# Substitutions in a minibinder against a bacterial cupin type-2 domain-containing protein

Target, a bacterial cupin type-2 domain-containing protein: MAKVQVFHFTSNNGVPNNSALPVVVIEGAFSGVGADDICSRLEENGWTGTWTWSVFSYHHYHPNAHEALAVSAGAATLVLGGPGGKAVEVKAGDCLILPAGTGHKLEDDHGGFQVCGAYPPGLDQLETRRIEDGVADSVDRIARVPLPKTDPTTGGTGPLTERWSS

Starting minibinder, 72 residues: QIEKIYKELKKKFKKVFLKASGRVVKKDDLEEAEEIIDEFFEEYKDSGDEEEFREDLEELMHKLAREFKSRN

Co-folded model of the target and the binder:
């Protein structure tokens, strides 16, 4: 049975975060599933543009897209919400959904850490911002990113759609 | 320290690249990707900004991993 955590962030030290939507972490959503199958499931569930890689080792955020990160191998400590934010332990099988604007960074790779990333449909080009880029017009752009129609782990309603809709 | 960052990240790239393909990785694809990484290092090794170099190289490596995955 999957455990669900939510984390709320406000603007922080050069990272806008998302004041309307929480980060949702679904523990064990893809337990025992390898990277290729995770990417296929994300696509089937309406989350597109899949890739398999890691999380950057510096604080960054995406002002134009919500992001699903499904851990496909290993484990790591991630910092969410920008400098001084929330340290979260993640492991293979977990799925994190970061609303647009959410700061994130790889803090420690505990061995073999790998994630599959995906986005709701309609994204042309993912934009990555660093702290030194500033927060300029990001708040308005973040607010205009459409809500996803589906939960990346279920393909319909699920932990994400329950937390991001009312 | 830029050279140290380059060597560290290139080693990580090879490991993640081979694992991400999930099956037999084409030798030419890895060699091509590493060549691009090496050219990036040669172009920017004297930039003097270690933090920016690391950030730019990590983004390049992610882009390469994604581009070569799409060739399958």

The site lay mainly on target loops carrying the aromatic residues Trp51, Trp53, Phe56 and Tyr58, along with Thr52, Ser57 and Arg130. Helix 1 of the binder rested against target Thr52 and Trp53, while helix 3 spanned the aromatic residues and formed salt bridges with target Arg130.

All structures were computed, and every effect on binding is a prediction, not a measurement. Each mutant was made from, and compared with, the best design so far, called the parent. Residues belong to the binder unless assigned to the target.

## 1. Phe13, His62 and Lys69

The predicted effect on binding of isoleucine in place of Phe13, asparagine in place of His62 and glutamate in place of Lys69 was strongly detrimental. In the parent, Phe13 touched target Trp53, His62 lay against target Trp51, Trp53 and Phe56, and Lys69 hydrogen-bonded to target Thr52. The mutant could not be placed reliably. Lost aromatic packing was a plausible cause, although no substitution was isolated.

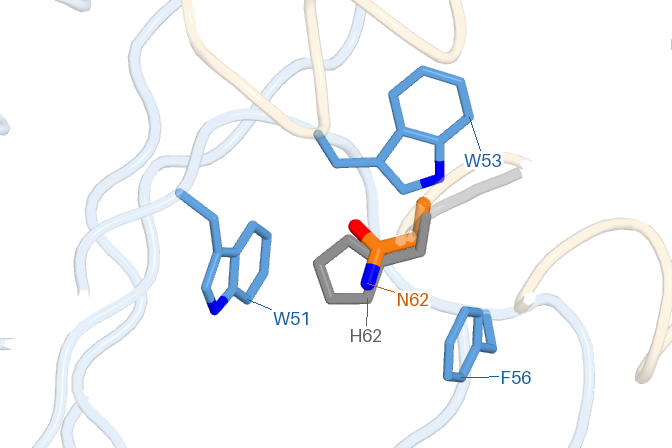
Asparagine (new, orange) in place of His62 (old, gray), overlaid on the parent's pose, with target Trp51, Trp53 and Phe56 in blue. Each close-up shows one of several predicted models, with close polar atoms joined by dashes; the text goes by what most predictions agree on, which may be fewer bonds.

## 2. Arg54 and Glu55

With lysine in place of Arg54 and phenylalanine in place of Glu55, computed affinity turned out lower. Arg54 had only grazed target Ser57, whereas Glu55 had packed against target Tyr58 and formed a salt bridge with target Arg130. Phenylalanine cannot supply that charge pairing, which may explain the decline, but the mutant's binding geometry was uncertain.

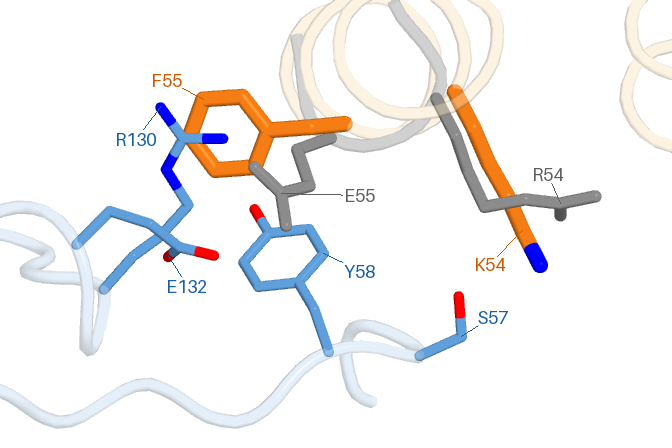
Lys54 and Phe55 in place of Arg54 and Glu55, with target Ser57, Tyr58, Arg130 and Glu132.

## 3. His62

Phenylalanine in place of His62 was predicted to enhance affinity relative to the parent. Both rings contacted target Trp51, Trp53 and Phe56, so the gain probably came from better contact with the same partners. A slightly larger, nonpolar ring suits such an aromatic patch and has no nitrogen atoms that must shed water. This mutant became the parent.

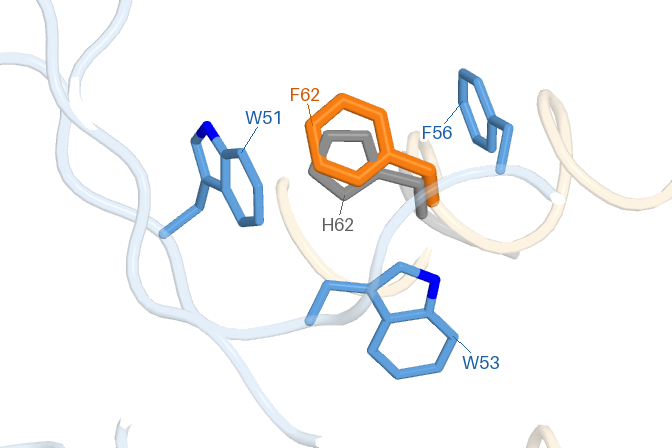
Phenylalanine in place of His62, with target Trp51, Trp53 and Phe56.

## 4. Val24, Ile37 and Glu52

With glutamate in place of Val24, leucine in place of Ile37 and lysine in place of Glu52, the binder was expected to hold the target about as tightly as the parent did. Positions 24 and 37 made no lasting target contact before or after. Glu52 had brushed target Arg130, and Lys52 brought a like charge near it without evident net cost. The parent was kept.

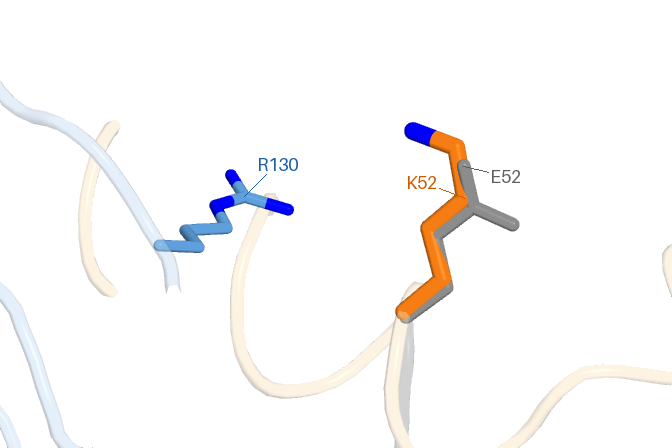
Lysine in place of Glu52, with target Arg130.

## 5. Ala65

The modeled effect on binding of asparagine in place of Ala65 was neutral. Asparagine retained alanine's packing against target Trp53 and added a hydrogen bond to the backbone of target Thr52. The cost of removing water from the amide may have offset that bond. The parent was unchanged.

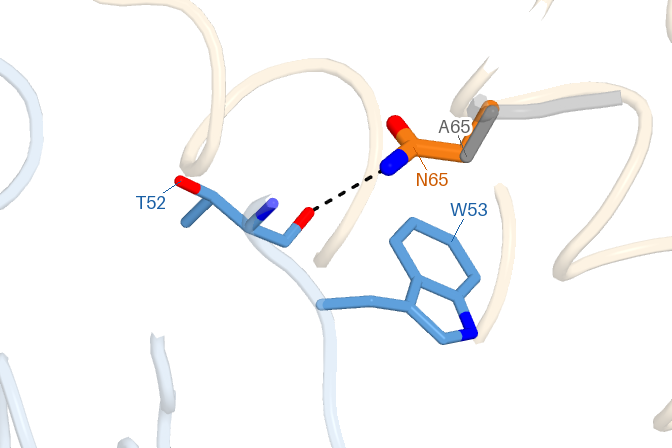
Asparagine in place of Ala65, with target Thr52 and Trp53.

## 6. Arg54, Met61 and Lys69

With phenylalanine in place of Arg54, isoleucine in place of Met61 and glutamine in place of Lys69, predicted affinity came out lower. Marginal contacts became closer packing, against target Ser57, Trp53 and Thr52 respectively, and Gln69 hydrogen-bonded to the backbone of target Thr52. Elsewhere, Phe62 reached target Leu126, while Glu58 lost its packing against target Tyr58. That loss may have mattered, and the added contacts did not amount to a better design.

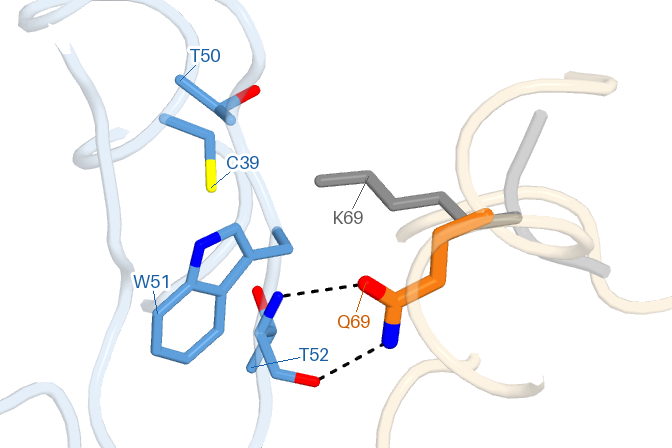
Glutamine in place of Lys69, with target Cys39, Thr50, Trp51 and Thr52.

## 7. Lys19 and Glu58

Threonine in place of Lys19 and valine in place of Glu58 were predicted to reduce affinity greatly. Lys19 had only skimmed the target, but Glu58 had packed against target Phe56, Ser57 and Tyr58 and hydrogen-bonded to the serine's backbone and side chain. No dependable complex emerged. Valine's short, nonpolar side chain cannot make those bonds, so it was the likelier cause.

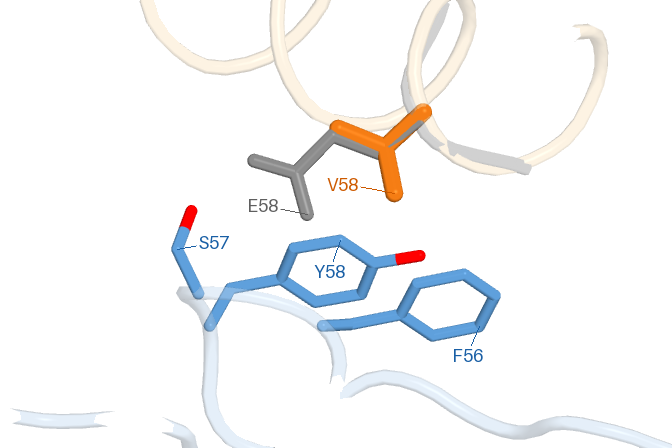
Valine in place of Glu58, overlaid on the parent's pose, with target Phe56, Ser57 and Tyr58.

## 8. Ser21

With asparagine in place of Ser21, the modeled binder held on about as tightly as the parent. Neither side chain at this helix 1 position engaged the target consistently, so exchanging one small polar group for another presumably left the interface alone. The substitution was not adopted.

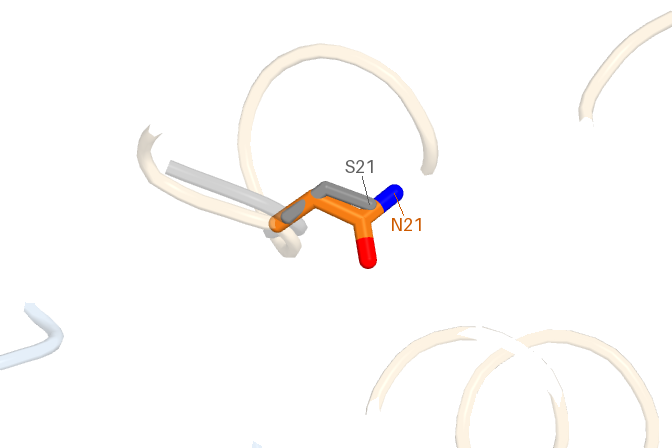
Asparagine in place of Ser21, with no target residue near enough to draw.

## 9. Glu52

The computed effect on binding of lysine in place of Glu52, now on its own, was neutral. A faint contact with target Arg130 gave way to two positive charges near each other. Tolerance of this reversal suggested that position 52 was peripheral, perhaps screened by water. The parent was retained.

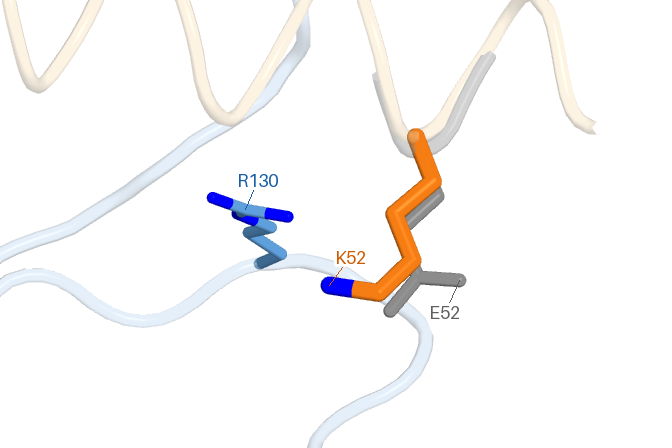
Lysine in place of Glu52, shown with target Arg130.

## 10. Lys19, Glu58 and Glu59

With tyrosine in place of Lys19, lysine in place of Glu58 and leucine in place of Glu59, predicted affinity turned out far lower. Lys19 had lightly touched target Ala73, Gly112 and Gln114. Glu58 had hydrogen-bonded to target Ser57, and Glu59 had made a hydrogen bond to target Tyr58 and a salt bridge to target Arg130. Removing both carboxylates probably dismantled this polar network, although the mutant's placement was too uncertain to confirm it.

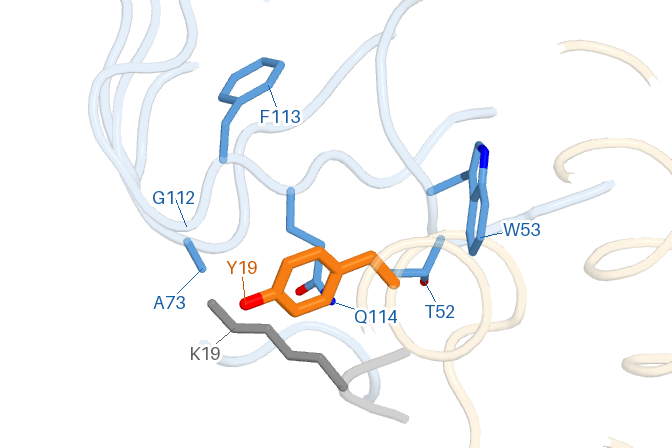
Tyrosine in place of Lys19, overlaid on the parent's pose, with target residues including Ala73, Gly112 and Gln114.

## 11. Ala20

Leucine in place of Ala20 was predicted to preserve affinity. Alanine had scarcely reached target Thr52 and Gln114, while the longer leucine packed against the threonine. That extra contact apparently added little, and the parent stayed the same.

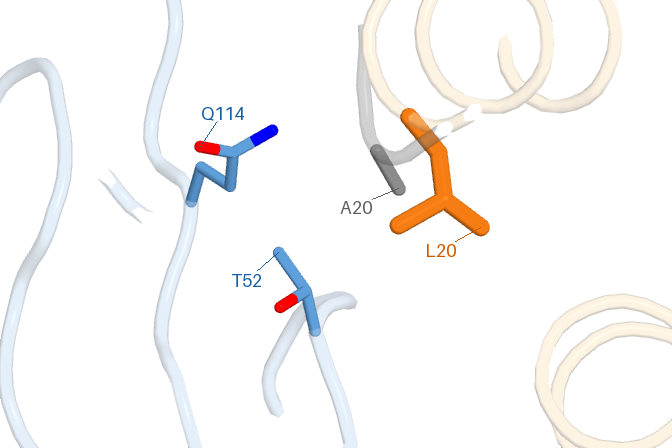
Leucine in place of Ala20, with target Thr52 and Gln114.

## 12. Phe17, Glu58 and Phe62

With tyrosine in place of Phe17, aspartate in place of Glu58 and glutamine in place of Phe62, the binder was expected to hold on much more loosely than the parent. Both phenylalanines had rested on target Trp53, and their replacements were more polar. Aspartate kept the charge of Glu58 but may have been too short to reach target Ser57. No reliable complex was obtained, and these possibilities could not be separated.

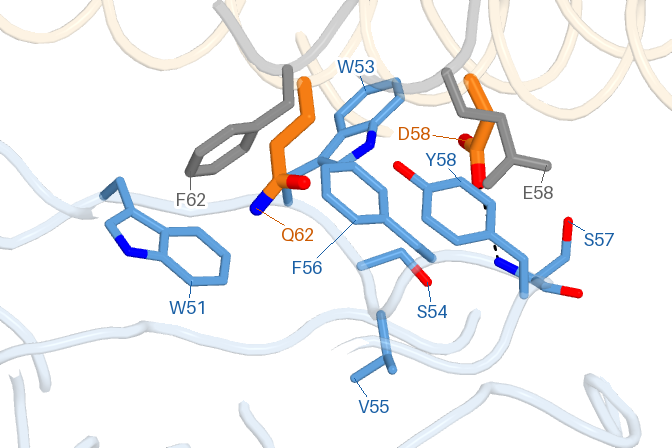
Asp58 and Gln62 in place of Glu58 and Phe62, with target residues including Trp51, Trp53, Phe56 and Ser57.

## 13. Glu52

The predicted effect on binding of glutamine in place of Glu52 was detrimental. Both residues made only glancing contact with target Arg130, so the contacts did not explain the result. Nor did loss of the negative charge, since lysine had been tolerated here.

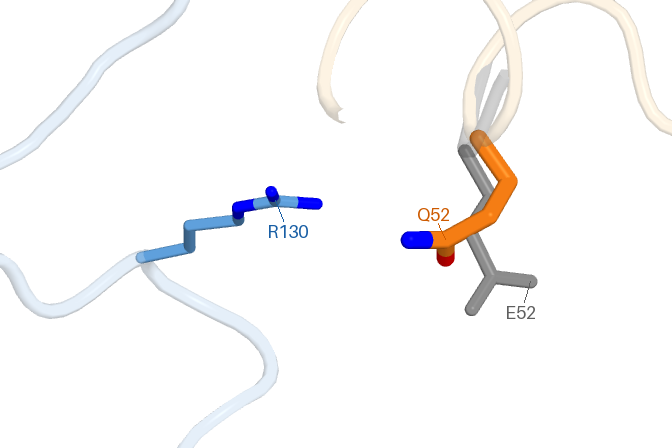
Glutamine in place of Glu52, with target Arg130.

## 14. Ala20 and Ala65

With valine in place of Ala20 and asparagine in place of Ala65, computed affinity turned out higher. Val20 packed against target Thr52 and Trp53, reaching a ring that neither alanine nor leucine had engaged. Asn65 again touched target Trp53 and bonded to the backbone of target Thr52. Because Asn65 alone had been neutral, the branched valine appeared to make the difference, either by itself or together with the asparagine. Both were carried forward.

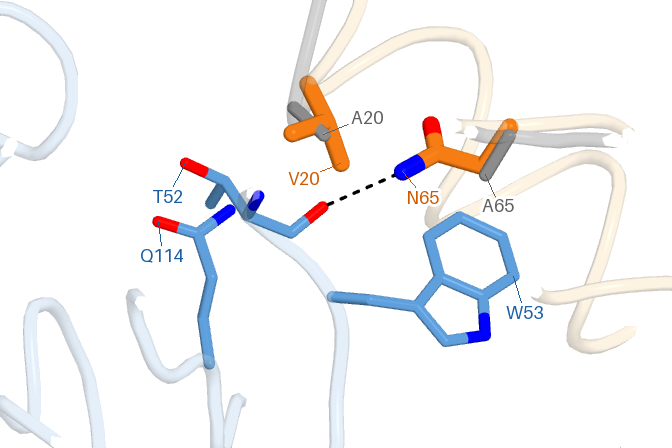
Val20 and Asn65 in place of alanines, with target Thr52, Trp53 and Gln114.

## 15. Arg54 and Phe62

Alanine in place of Arg54 and isoleucine in place of Phe62 were predicted to reduce affinity sharply. Arg54 had hardly touched target Ser57, whereas Phe62 had sat against target Trp51, Trp53 and Phe56. The mutant had no well-defined position on the target. Isoleucine is hydrophobic but lacks a flat ring, so shape may have mattered, though a contribution from position 54 could not be excluded.

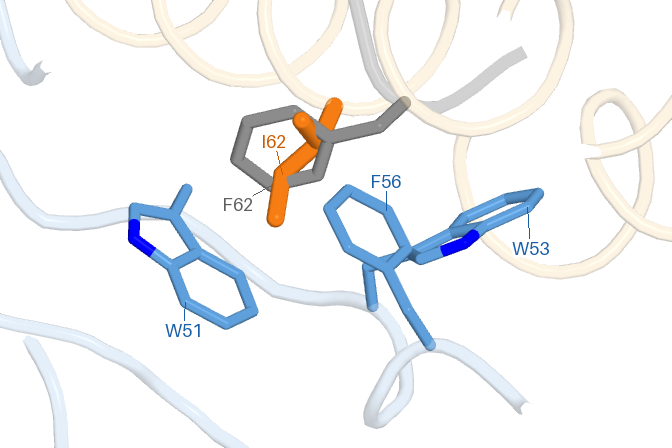
Isoleucine in place of Phe62, with target Trp51, Trp53 and Phe56.

## 16. Lys4, Ser21 and Glu52

With glutamate in place of Lys4, asparagine in place of Ser21 and lysine in place of Glu52, the modeled binder held the target more tightly than the parent did. The contacts offered no explanation: positions 4 and 21 stayed out of regular contact, and Lys52 again lay near the like charge of target Arg130. Asn21 and Lys52 had each been neutral in an earlier parent, and Glu4 had not been tested alone. All three entered the new parent.

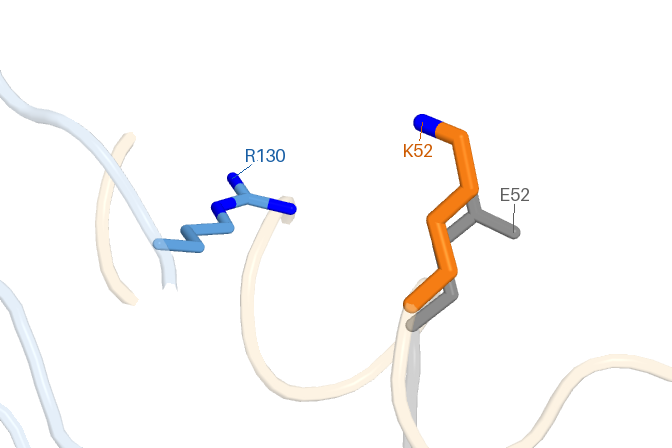
Lysine in place of Glu52, drawn with target Arg130.

## 17. Arg54, Glu58 and Phe62

The computed effect on binding of glycine in place of Arg54 and leucines in place of Glu58 and Phe62 was severely detrimental. The mutant, which could not be positioned with confidence, lacked both the carboxylate that had bonded to target Ser57 and the ring that had met the target's aromatic patch. Glycine may also have destabilized helix 3.

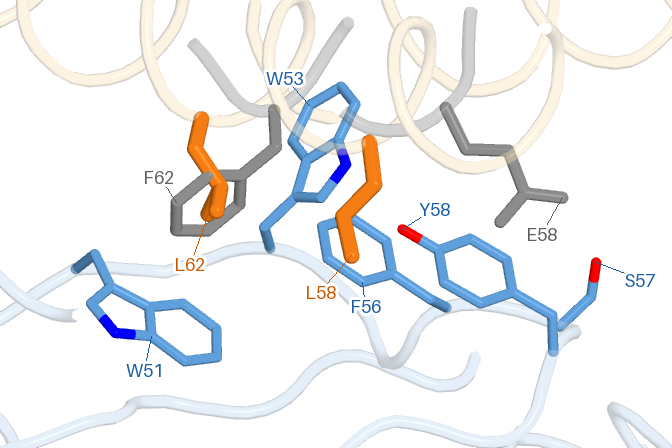
Leucines in place of Glu58 and Phe62, overlaid on the parent's pose, with target Trp51, Trp53, Phe56, Ser57 and Tyr58.

## 18. Val20, Glu51 and Phe62

With alanine in place of Val20, phenylalanine in place of Glu51 and tyrosine in place of Phe62, predicted affinity was much lower. Ala20 kept contact with target Thr52 but lost target Trp53 and Gln114. Phe51 removed a like charge near target Glu132 but found no stable partner. Tyr62 retained the aromatic contacts, while Glu59 lost its hydrogen bond to target Tyr58. The lost interactions, or a hydroxyl in nonpolar surroundings, could have been responsible.

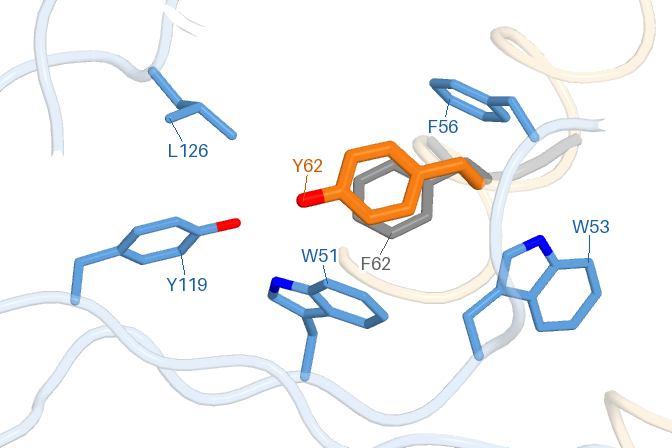
Tyrosine in place of Phe62, with target Trp51, Trp53, Phe56, Tyr119 and Leu126.

## 19. Phe62

Serine in place of Phe62 was predicted to weaken binding greatly. A small polar side chain could hardly cover target Trp51, Trp53 and Phe56 as the phenyl ring had, and no trustworthy complex was found. As a single substitution, it gave the clearest evidence that the modeled interface depended on this position.

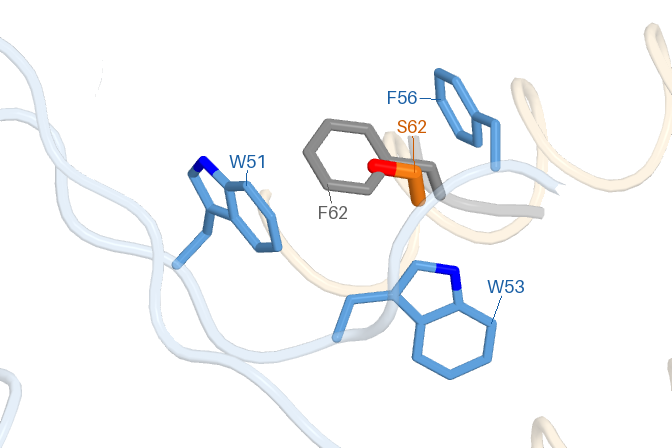
Serine in place of Phe62, with target Trp51, Trp53 and Phe56.

## The best design and what the predictions favored

Mutant 16 was the best overall and was predicted to bind far better than the starting design, from which it differed by Glu4, Val20, Asn21, Lys52, Phe62 and Asn65.

Final sequence: QIEEIYKELKKKFKKVFLKVNGRVVKKDDLEEAEEIIDEFFEEYKDSGDEEKFREDLEELMFKLNREFKSRN

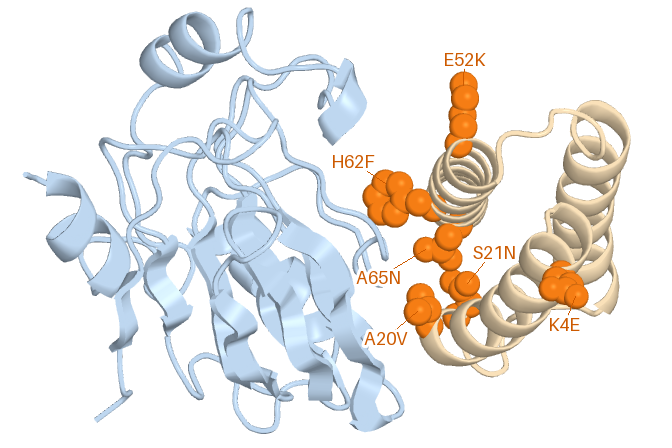
The final complex, with the target in pale blue, the binder in pale orange and side chains that differ from the start as orange spheres.

The predictions favored a nonpolar aromatic ring at binder position 62, set against target Trp51, Trp53 and Phe56. Phenylalanine outperformed histidine and serine in single substitutions, and mutants carrying asparagine, glutamine, isoleucine, leucine or tyrosine there fared much worse, although each had other changes. Phe13, Val16, Phe17 and Val20 supplied further hydrophobic packing around target Trp53. A compact, branched residue at position 20 was favored in combination with Asn65, whose amide bonded to the backbone of target Thr52.

Beside this patch, the predictions favored an acidic face on helix 3: Glu58 hydrogen-bonded to target Ser57, Glu59 to target Tyr58, and Glu55, Asp56 and Glu59 paired with target Arg130. Every mutant that replaced one of these glutamates lost predicted affinity, though none was replaced alone. The changes to avoid were therefore shrinking the side chain at position 62 or making it polar and, less certainly, removing or shortening those glutamates. Extra contacts at the edge of the site were no guarantee of tighter predicted binding.